Side-chain substitutions in a minibinder against a Gordonia START domain protein

A phenylalanine on one of the target's helices marks the middle of this site, with a nonpolar stretch of helix on one side, polar and charged residues on the other, and a strand nearby. The target is the coenzyme Q-binding protein COQ10 START domain-containing protein from Gordonia, and the binder is a helical miniprotein of 78 residues.

Target sequence: MGEVRHEAVIGAPREAVFSYVDDYRNVPEYMFGVGRFTPTTEVTHGQDSEFETAIRVGPKELTSTVRCTEWIDGQLIRLESVKGFGADTAWTFADGDEPGTTVLRVVFGYTLPGGLAGKVLGGLIGPFAEQGVKHTEAKIRAAVED

Starting binder sequence: SRAKFRRILARVERLIREGILPPEQMRYLRLARRVIREFIRTIDEFSPEEIEFIYLVFEFNAFFMERLHEAARARLQQ

Computed backbone of the complex, before any changes:
């Protein structure tokens, strides 16, 4: 299990940043690699909502099912994989020091394969995920800042 | 086969040669180049299932970095 953390101050109010990230329809716009992020049940928002997420890799699509295991309005969104590739995401939102700003934090957790493949990939996936979370933050920033 | 991995390596090497990405991304590309080269040298040590999974990871990495590169190139051409 590996983990990447990223924090940024976003020039938008906490509720605006939270609402943008929390809307499942926006996920393909801000989360790099995600081509599809769709509810699997009638619960489409908040605690216990569940989504199929798909990443395109050339002609193939890698899928995972994630469930919102913890949700605190305006403060926290936690998604954990329950099927498919293992990738967990925790978003936290706090008011920044300046009025109208947000401290946005993400903790991204990922599962490495065992054996020789894990050894080859273990040194690469972390730095790649760091680039991914930075890209994702930039997309969120672009979407919410005027 | 080795050929598809050599094609991925060539894509990464091109991005390194063009040299327009920020320093952190260039460091990542050099890491990726080293990892891919070592894998190609040792590919016979892996199972078919491991090879397929590694291919998907390498392909996703290359694709992502190419998209960042294209965005950087577009900014320079303005």
């Amino acid at each position: 299990m590996g983990e990447v953390r990223h924090e940024a101050v976003i020039g938008a109010p906490r509720e605006a940043v939270f609402s943008y990230v929390d809307d499942y329809r926006n996920v393909p716009e801000y989360m790099f690699g995600v081509g599809r992020f769709t509810p699997t049940t009638e619960v489409t928002h908040g605690q216990d909502s569940e989504f199929e997420t798909a990443i395109r890799v050339g002609p193939k699509e890698l899928t995972s099912t994630v469930r919102c295991t913890e949700w605190i309005d305006g403060q926290l969104i936690r998604l954990e994989s329950v099927k498919g590739f293992g990738a967990d995401t925790a978003w936290t939102f706090a008011d920044g020091d300046e009025p109208g700003t947000t401290v946005l934090r993400v903790v991204f957790g990922y599962t490495l394969p065992g054996g020789l493949a894990g050894k080859v990939l273990g040194g690469l996936i972390g730095p790649f995920a760091e680039q991914g979370v930075k890209h994702t933050e930039a997309k969120i920033r672009a979407a919410v800042e005027d | 086969s080795r050929a598809k991995f050599r094609r991925i390596l060539a894509r990464v090497e091109r991005l390194i040669r063009e040299g327009i990405l920020p320093p952190e991304q260039m460091r990542y590309l050099r890491l990726a180049r080293r990892v891919i080269r070592e894998f190609i040298r040792t590919i016979d040590e892996f199972s078919p299932e491991e090879i397929e999974f590694i291919y998907l990871v390498f392909e996703f990495n290359a694709f992502f970095m190419e998209r960042l590169h294209e965005a950087a190139r577009a900014r320079l051409q303005q």

All structures and effects described here come from computational prediction, not measurement. In the starting design, the binder's second and third helices cover the target helix that carries the central phenylalanine, Phe128, and the third also reaches the target strand around Val57. Each variant is compared with the working design, the best one up to that point. Substitutions are always in the binder.

The binder carrying Glu24 to Ile and Glu50 to His is predicted to bind less well than the starting design. Glu24, in the second helix, forms a hydrogen bond to target Gln131 and a salt bridge with target Lys134, and isoleucine can make neither. His50, in the third helix, keeps a contact with target Ala117 and adds target Pro113. The lost polar interactions are a plausible cost, although the two substitutions cannot be separated.

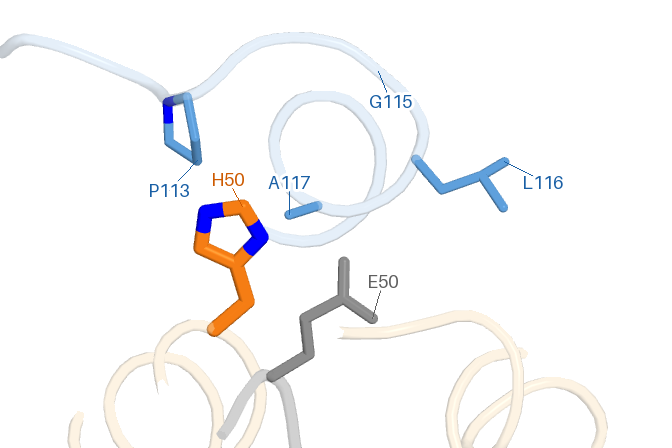
Glu50 to His beside target Pro113, Leu116 and Ala117, with the old side chain in gray, the new one in orange and target residues in blue. These views use one predicted model apiece and draw its polar contacts as dashes; some don't hold up in repeat predictions, and the text doesn't count them.

With Glu50 to Met and Asn61 to Leu applied, predicted binding is reduced. Met50 adds a contact with target Pro113, and Leu61, midway along the third helix, touches target Leu124 as well as Phe128. Meanwhile, binder Leu31, Ile54 and Leu68 lose target Pro127, Val120 and His135, respectively. The added nonpolar surface may come at the expense of fit elsewhere.

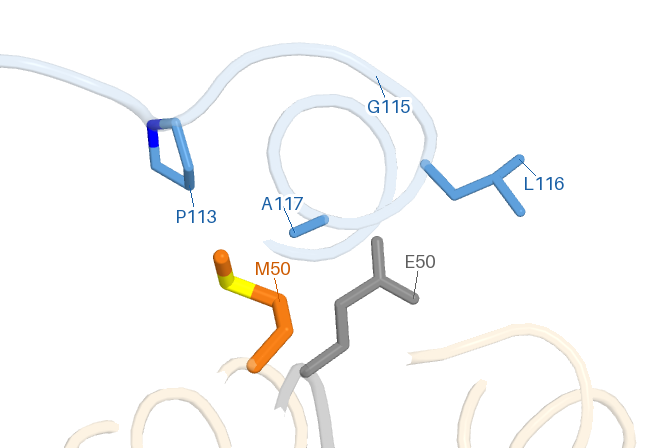
Glu50 to Met beside target Pro113, Leu116 and Ala117.

Glu59 to Trp with Phe64 to Pro is expected to leave the binder far less able to bind. In the working design, Glu59 lies against target Val57, and Phe64 nestles among target Phe32, Phe128, Gln131, Gly132 and His135. The variant cannot be placed reliably, so its contacts are unknown. Proline removes the aromatic ring and lacks the backbone NH that a helix uses for hydrogen bonding, which makes it the likelier cause.

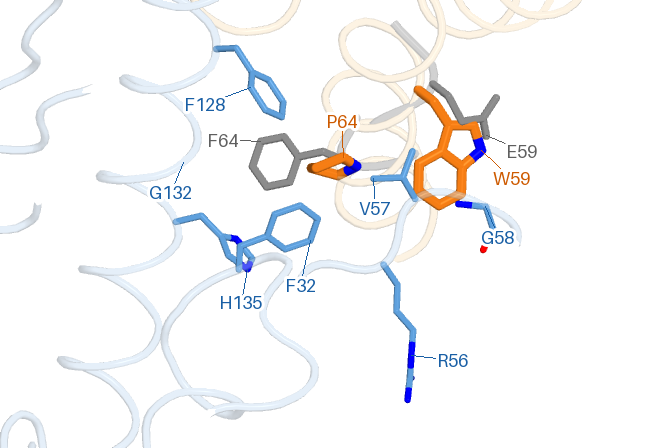
Phe64 to Pro and Glu59 to Trp, laid onto the earlier design's pose, near target Phe32, Val57, Phe128 and His135.

Asn61 to Phe together with Leu68 to Pro impairs binding in the model. Phe61 extends from target Phe128 to Leu124, but Pro68 gives up the leucine's contact with target His135. Binder Phe64 also loses that histidine, and the salt bridge from binder Glu52 to target Lys60 disappears. Proline may again be distorting the third helix, though the larger residue at position 61 could contribute.

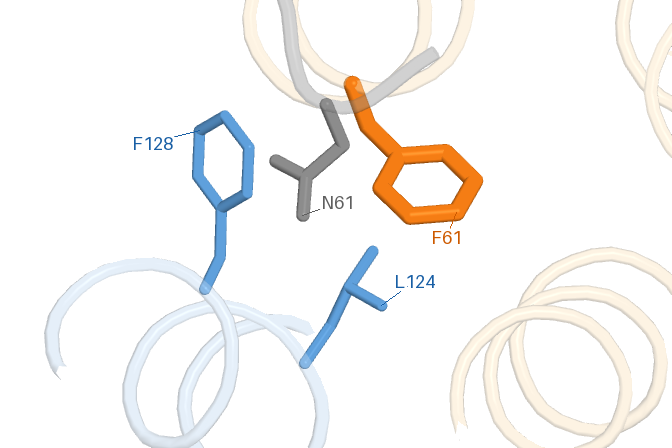
Asn61 to Phe beside target Leu124 and Phe128.

The complex formed by the binder bearing Glu50 to Met and Glu52 to Arg is predicted to be far looser than that of the working design. Before the change, Glu50 rests on target Ala117 and Glu52 pairs with target Lys60. The substitutions remove two negative charges and add a positive one near the start of the third helix, but without a trustworthy structure the contacts cannot explain so large a loss.

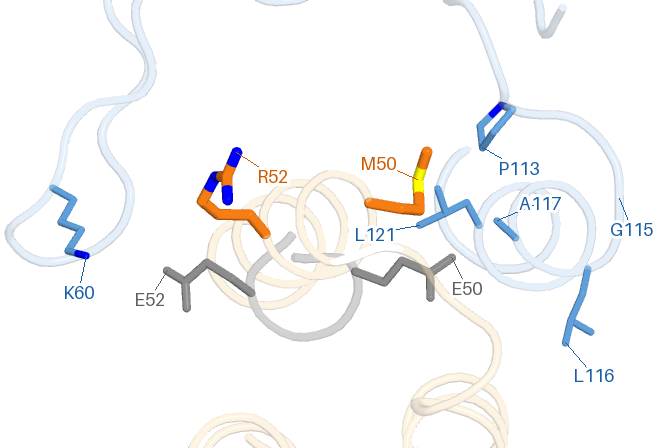
Glu50 to Met and Glu52 to Arg, with target Lys60, Pro113, Ala117 and Leu121.

For the variant with Phe46 to Tyr and Asn61 to Tyr, we expect weaker binding. Tyr46, in the loop between the second and third helices, keeps the contacts with target Leu116 and Val120. Tyr61 spans target Leu124 and Phe128, while binder Tyr28 loses both and binder Leu31 loses the leucine. Leu, Phe and Tyr at position 61 have each accompanied a decline, suggesting that bulk here competes with the second helix for the same surface.

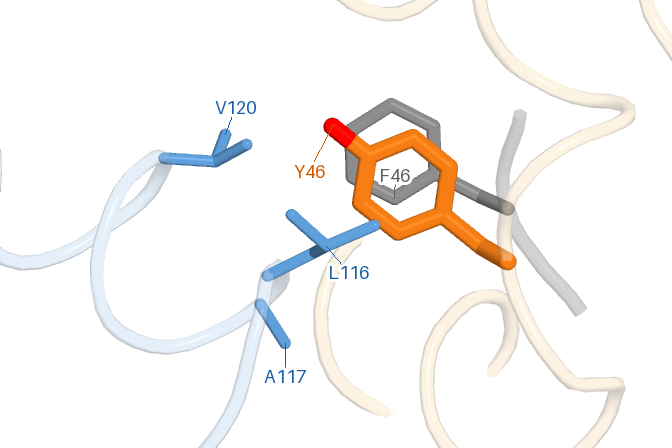
Phe46 to Tyr beside target Leu116, Ala117 and Val120.

The binder carrying Leu56 to Arg and Phe60 to Ala underperforms the working design in predicted binding. From the third helix, Phe60 reaches target Phe32, Gly33, Ile55, Val57 and Phe128, of which alanine retains only Val57. Leu56 sits against that same valine, whereas Arg56 merely grazes it and target Leu62. The salt bridge to target Lys60 is also lost. Poorer coverage of this nonpolar patch probably accounts for the result.

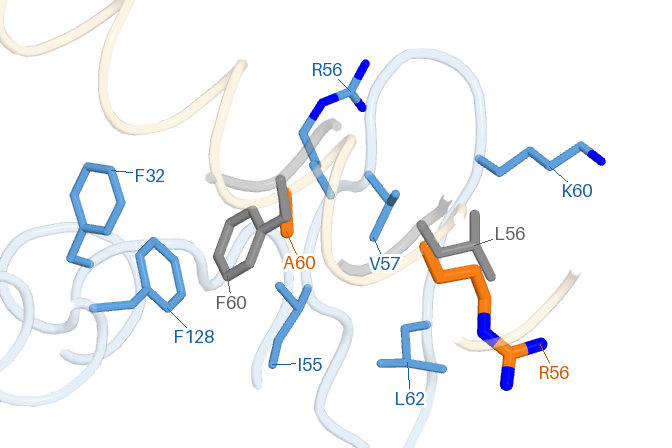
Phe60 to Ala and Leu56 to Arg among target Phe32, Ile55, Val57, Leu62 and Phe128.

With Gln25 to Met and Phe58 to Tyr applied, computed binding is reduced. Position 25 only brushes target Gln131 before and after, and either ring at position 58 lies on target Leu121 and Leu124. A hydroxyl may be unwelcome among leucines, but the contacts offer no clear explanation. The starting sequence remains the working design.

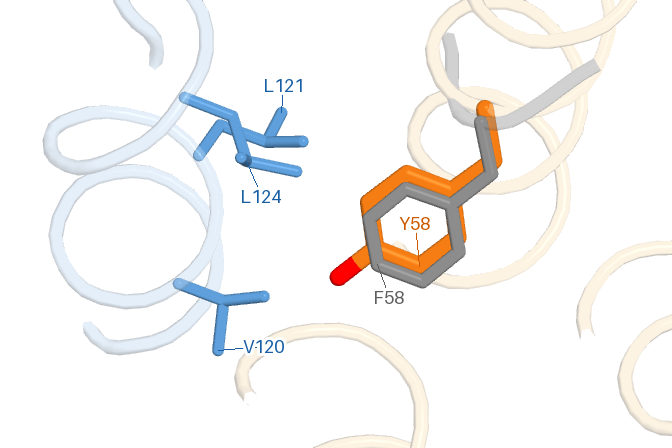
Phe58 to Tyr beside target Val120, Leu121 and Leu124.

Tyr28 to Leu with Glu52 to Lys is predicted to leave the binder far better able to bind. Leu28, in the second helix, keeps target Pro127 and Phe128 while releasing Leu124. Lys52 forfeits the salt bridge with target Lys60 and finds no lasting partner, so that bridge appears dispensable. Elsewhere, binder Gln25 gains a hydrogen bond to target Gln131, and binder Arg67 meets target Phe32. The smaller leucine may let the helices settle more favorably, though neither substitution is tested alone. Both enter the working design.

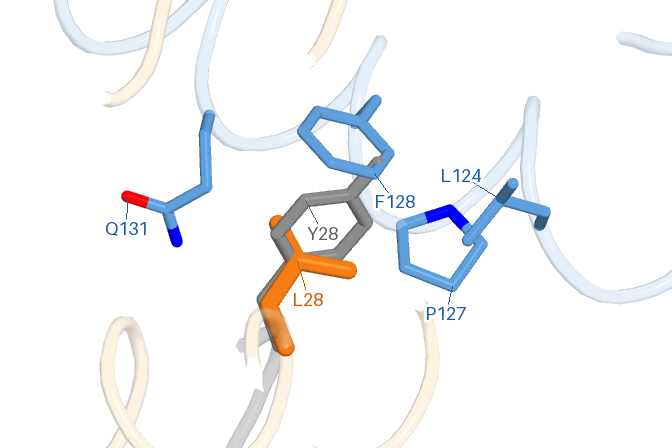
Tyr28 to Leu beside target Leu124, Pro127, Phe128 and Gln131.

Glu45 to Asp together with Glu59 to Val scarcely moves predicted binding. Either acid at position 45, at the end of the second helix, only skims target Leu116. Val59 keeps the glutamate's contact with target Val57 and loses target Gly58, which suggests that this position does not depend on its charge. Neither substitution is kept.

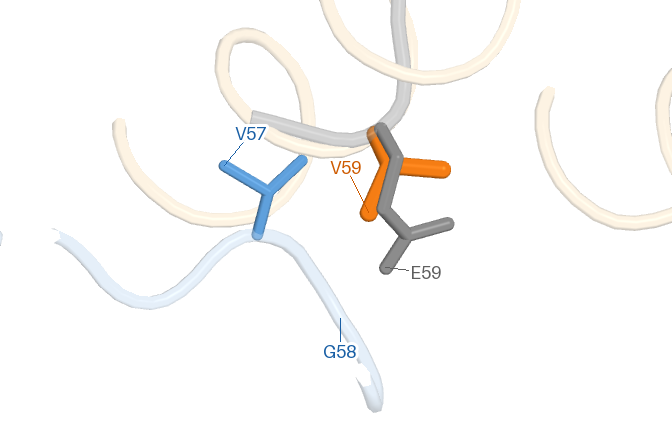
Glu59 to Val beside target Val57 and Gly58.

The complex formed by the binder bearing Leu28 to Phe and Phe60 to His is modelled as far looser. Phe28 regains target Leu124, as tyrosine had it, and the hydrogen bond from binder Gln25 to target Gln131 disappears. His60 keeps target Ile55 and touches Phe128, but loses target Phe32, Gly33 and Val57. A bulky ring at position 28 and a polar ring in the nonpolar patch may both contribute, and the working design stands.

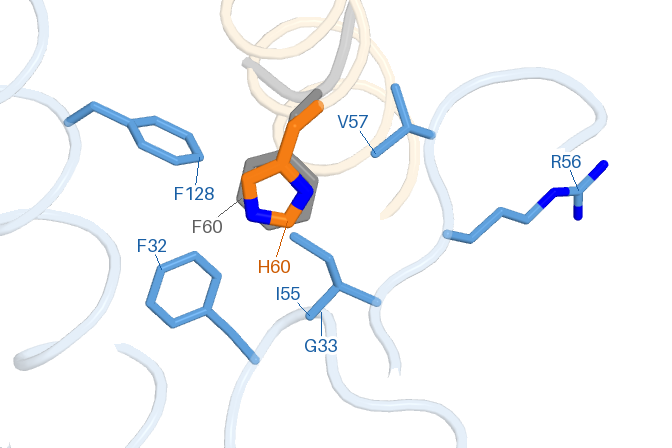
Phe60 to His among target Phe32, Gly33, Ile55, Val57 and Phe128.

For the variant with Phe46 to Tyr and Glu50 to Asp, we expect binding on par with the working design's. Tyr46 still covers target Leu116 and Val120, and Asp50 still meets target Ala117. This end of the interface seems to tolerate conservative changes, which also points toward Tyr61 as the liability in the earlier Tyr46 variant. The working design is unchanged.

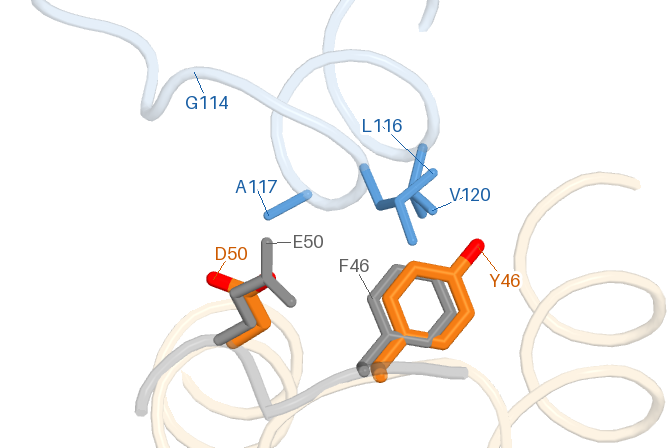
Phe46 to Tyr and Glu50 to Asp beside target Gly114, Leu116, Ala117 and Val120.

The binder carrying Phe58 to Thr and Phe63 to Gln outperforms the working design in predicted binding. Phe58 covers target Val120, Leu121 and Leu124, whereas threonine hardly reaches the last of these. Gln63, also in the third helix, keeps target Phe32, adds target Val57 and forms hydrogen bonds to the backbone of target Arg56 and Gly58. An amide can pair with exposed backbone groups as a phenyl ring cannot, and this gain plausibly outweighs the lost packing. Both substitutions are carried forward.

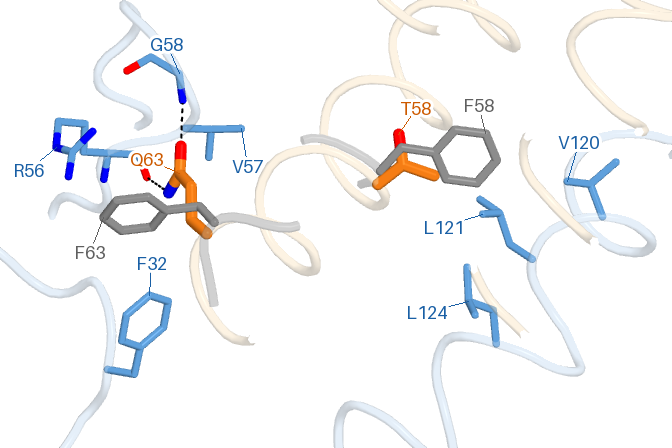
Phe63 to Gln and Phe58 to Thr, with target Phe32, Arg56, Val57, Gly58 and Leu124.

With Thr58 to Phe and Ala71 to Glu applied, predicted binding is enhanced. The restored Phe58 again covers target Val120, Leu121 and Leu124. Farther along the third helix, where Ala71 has no stable partner, the longer, negatively charged Glu71 makes a hydrogen bond to target His135 and a salt bridge with target Lys139. Recovered packing, new polar interactions or both could explain the gain. This variant becomes the working design.

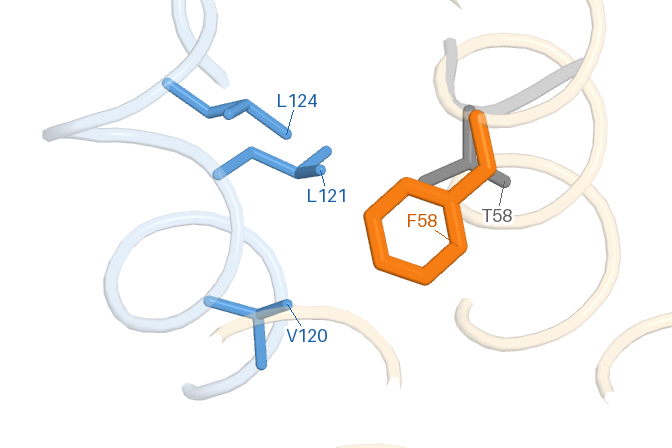
Thr58 to Phe beside target Val120, Leu121 and Leu124.

Ile54 to Leu with Glu59 to Thr is expected to leave the binder about as able to bind as before. Leucine matches isoleucine in size and nonpolar character, and meets the same target residues, Ala117, Val120 and Leu121. Thr59, like valine earlier, retains target Val57 and loses target Gly58. Neither substitution is adopted.

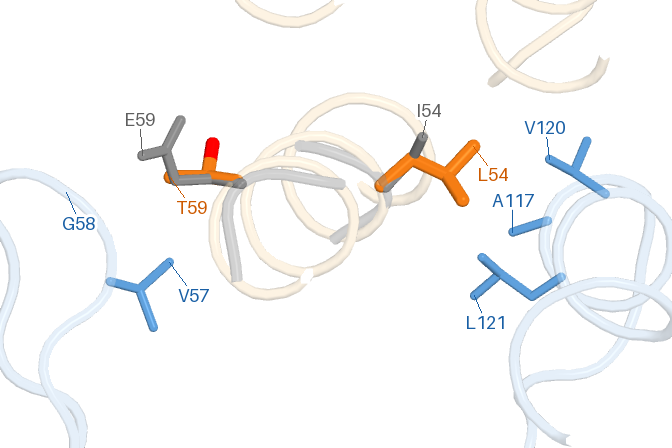
Ile54 to Leu and Glu59 to Thr, with target Val57, Gly58, Ala117, Val120 and Leu121.

Glu24 to Asp together with Glu45 to Trp makes little difference to computed binding. Asp24 preserves the hydrogen bond to target Gln131 and the salt bridge with target Lys134. It also avoids the glutamate's close approach to the like-charged target Glu130, without evident benefit. Even tryptophan at position 45 only skims target Leu116, and the working design is retained.

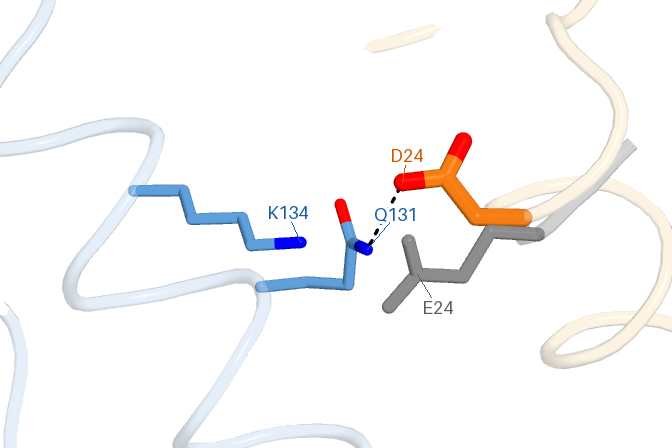
Glu24 to Asp beside target Gln131 and Lys134.

The best design of the series therefore carries Tyr28 to Leu, Glu52 to Lys, Phe63 to Gln and Ala71 to Glu. It is predicted to bind far better than the start, and its interface is modelled with confidence.

Final binder sequence: SRAKFRRILARVERLIREGILPPEQMRLLRLARRVIREFIRTIDEFSPEEIKFIYLVFEFNAQFMERLHEEARARLQQ

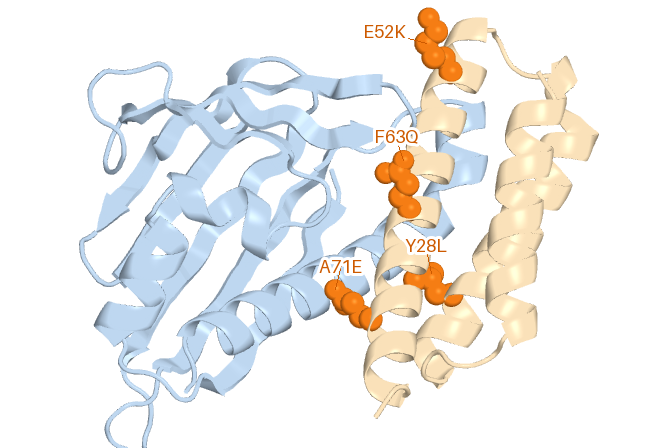
The whole final complex, with the target in pale blue, the binder in pale orange and the side chains that differ from the start as orange spheres.

Since every variant changes two residues, the preferences of single positions remain inferences. The predictions favor a nonpolar core, with binder Phe60 against target Phe32, Ile55 and Val57, and binder Phe64 between target Phe32 and His135. The target helix from Leu116 to Leu124 is well served by an aromatic ring at binder position 46, Ile or Leu at 54, and Phe at 58. Beside target Pro127 and Phe128, leucine is favored over an aromatic ring at binder position 28.

Around this core, the predictions favor matched polar groups: an acid at binder position 24 for target Gln131 and Lys134, glutamine at 63 for the target backbone at Arg56 and Gly58, and glutamate at 71 for target His135 and Lys139. Binder positions 45 and 59 allow some freedom. The changes to avoid in the binder, by these predictions, are proline in the third helix, a small or polar residue at 60, a bulky residue at 61, and the combination of Met50 with Arg52.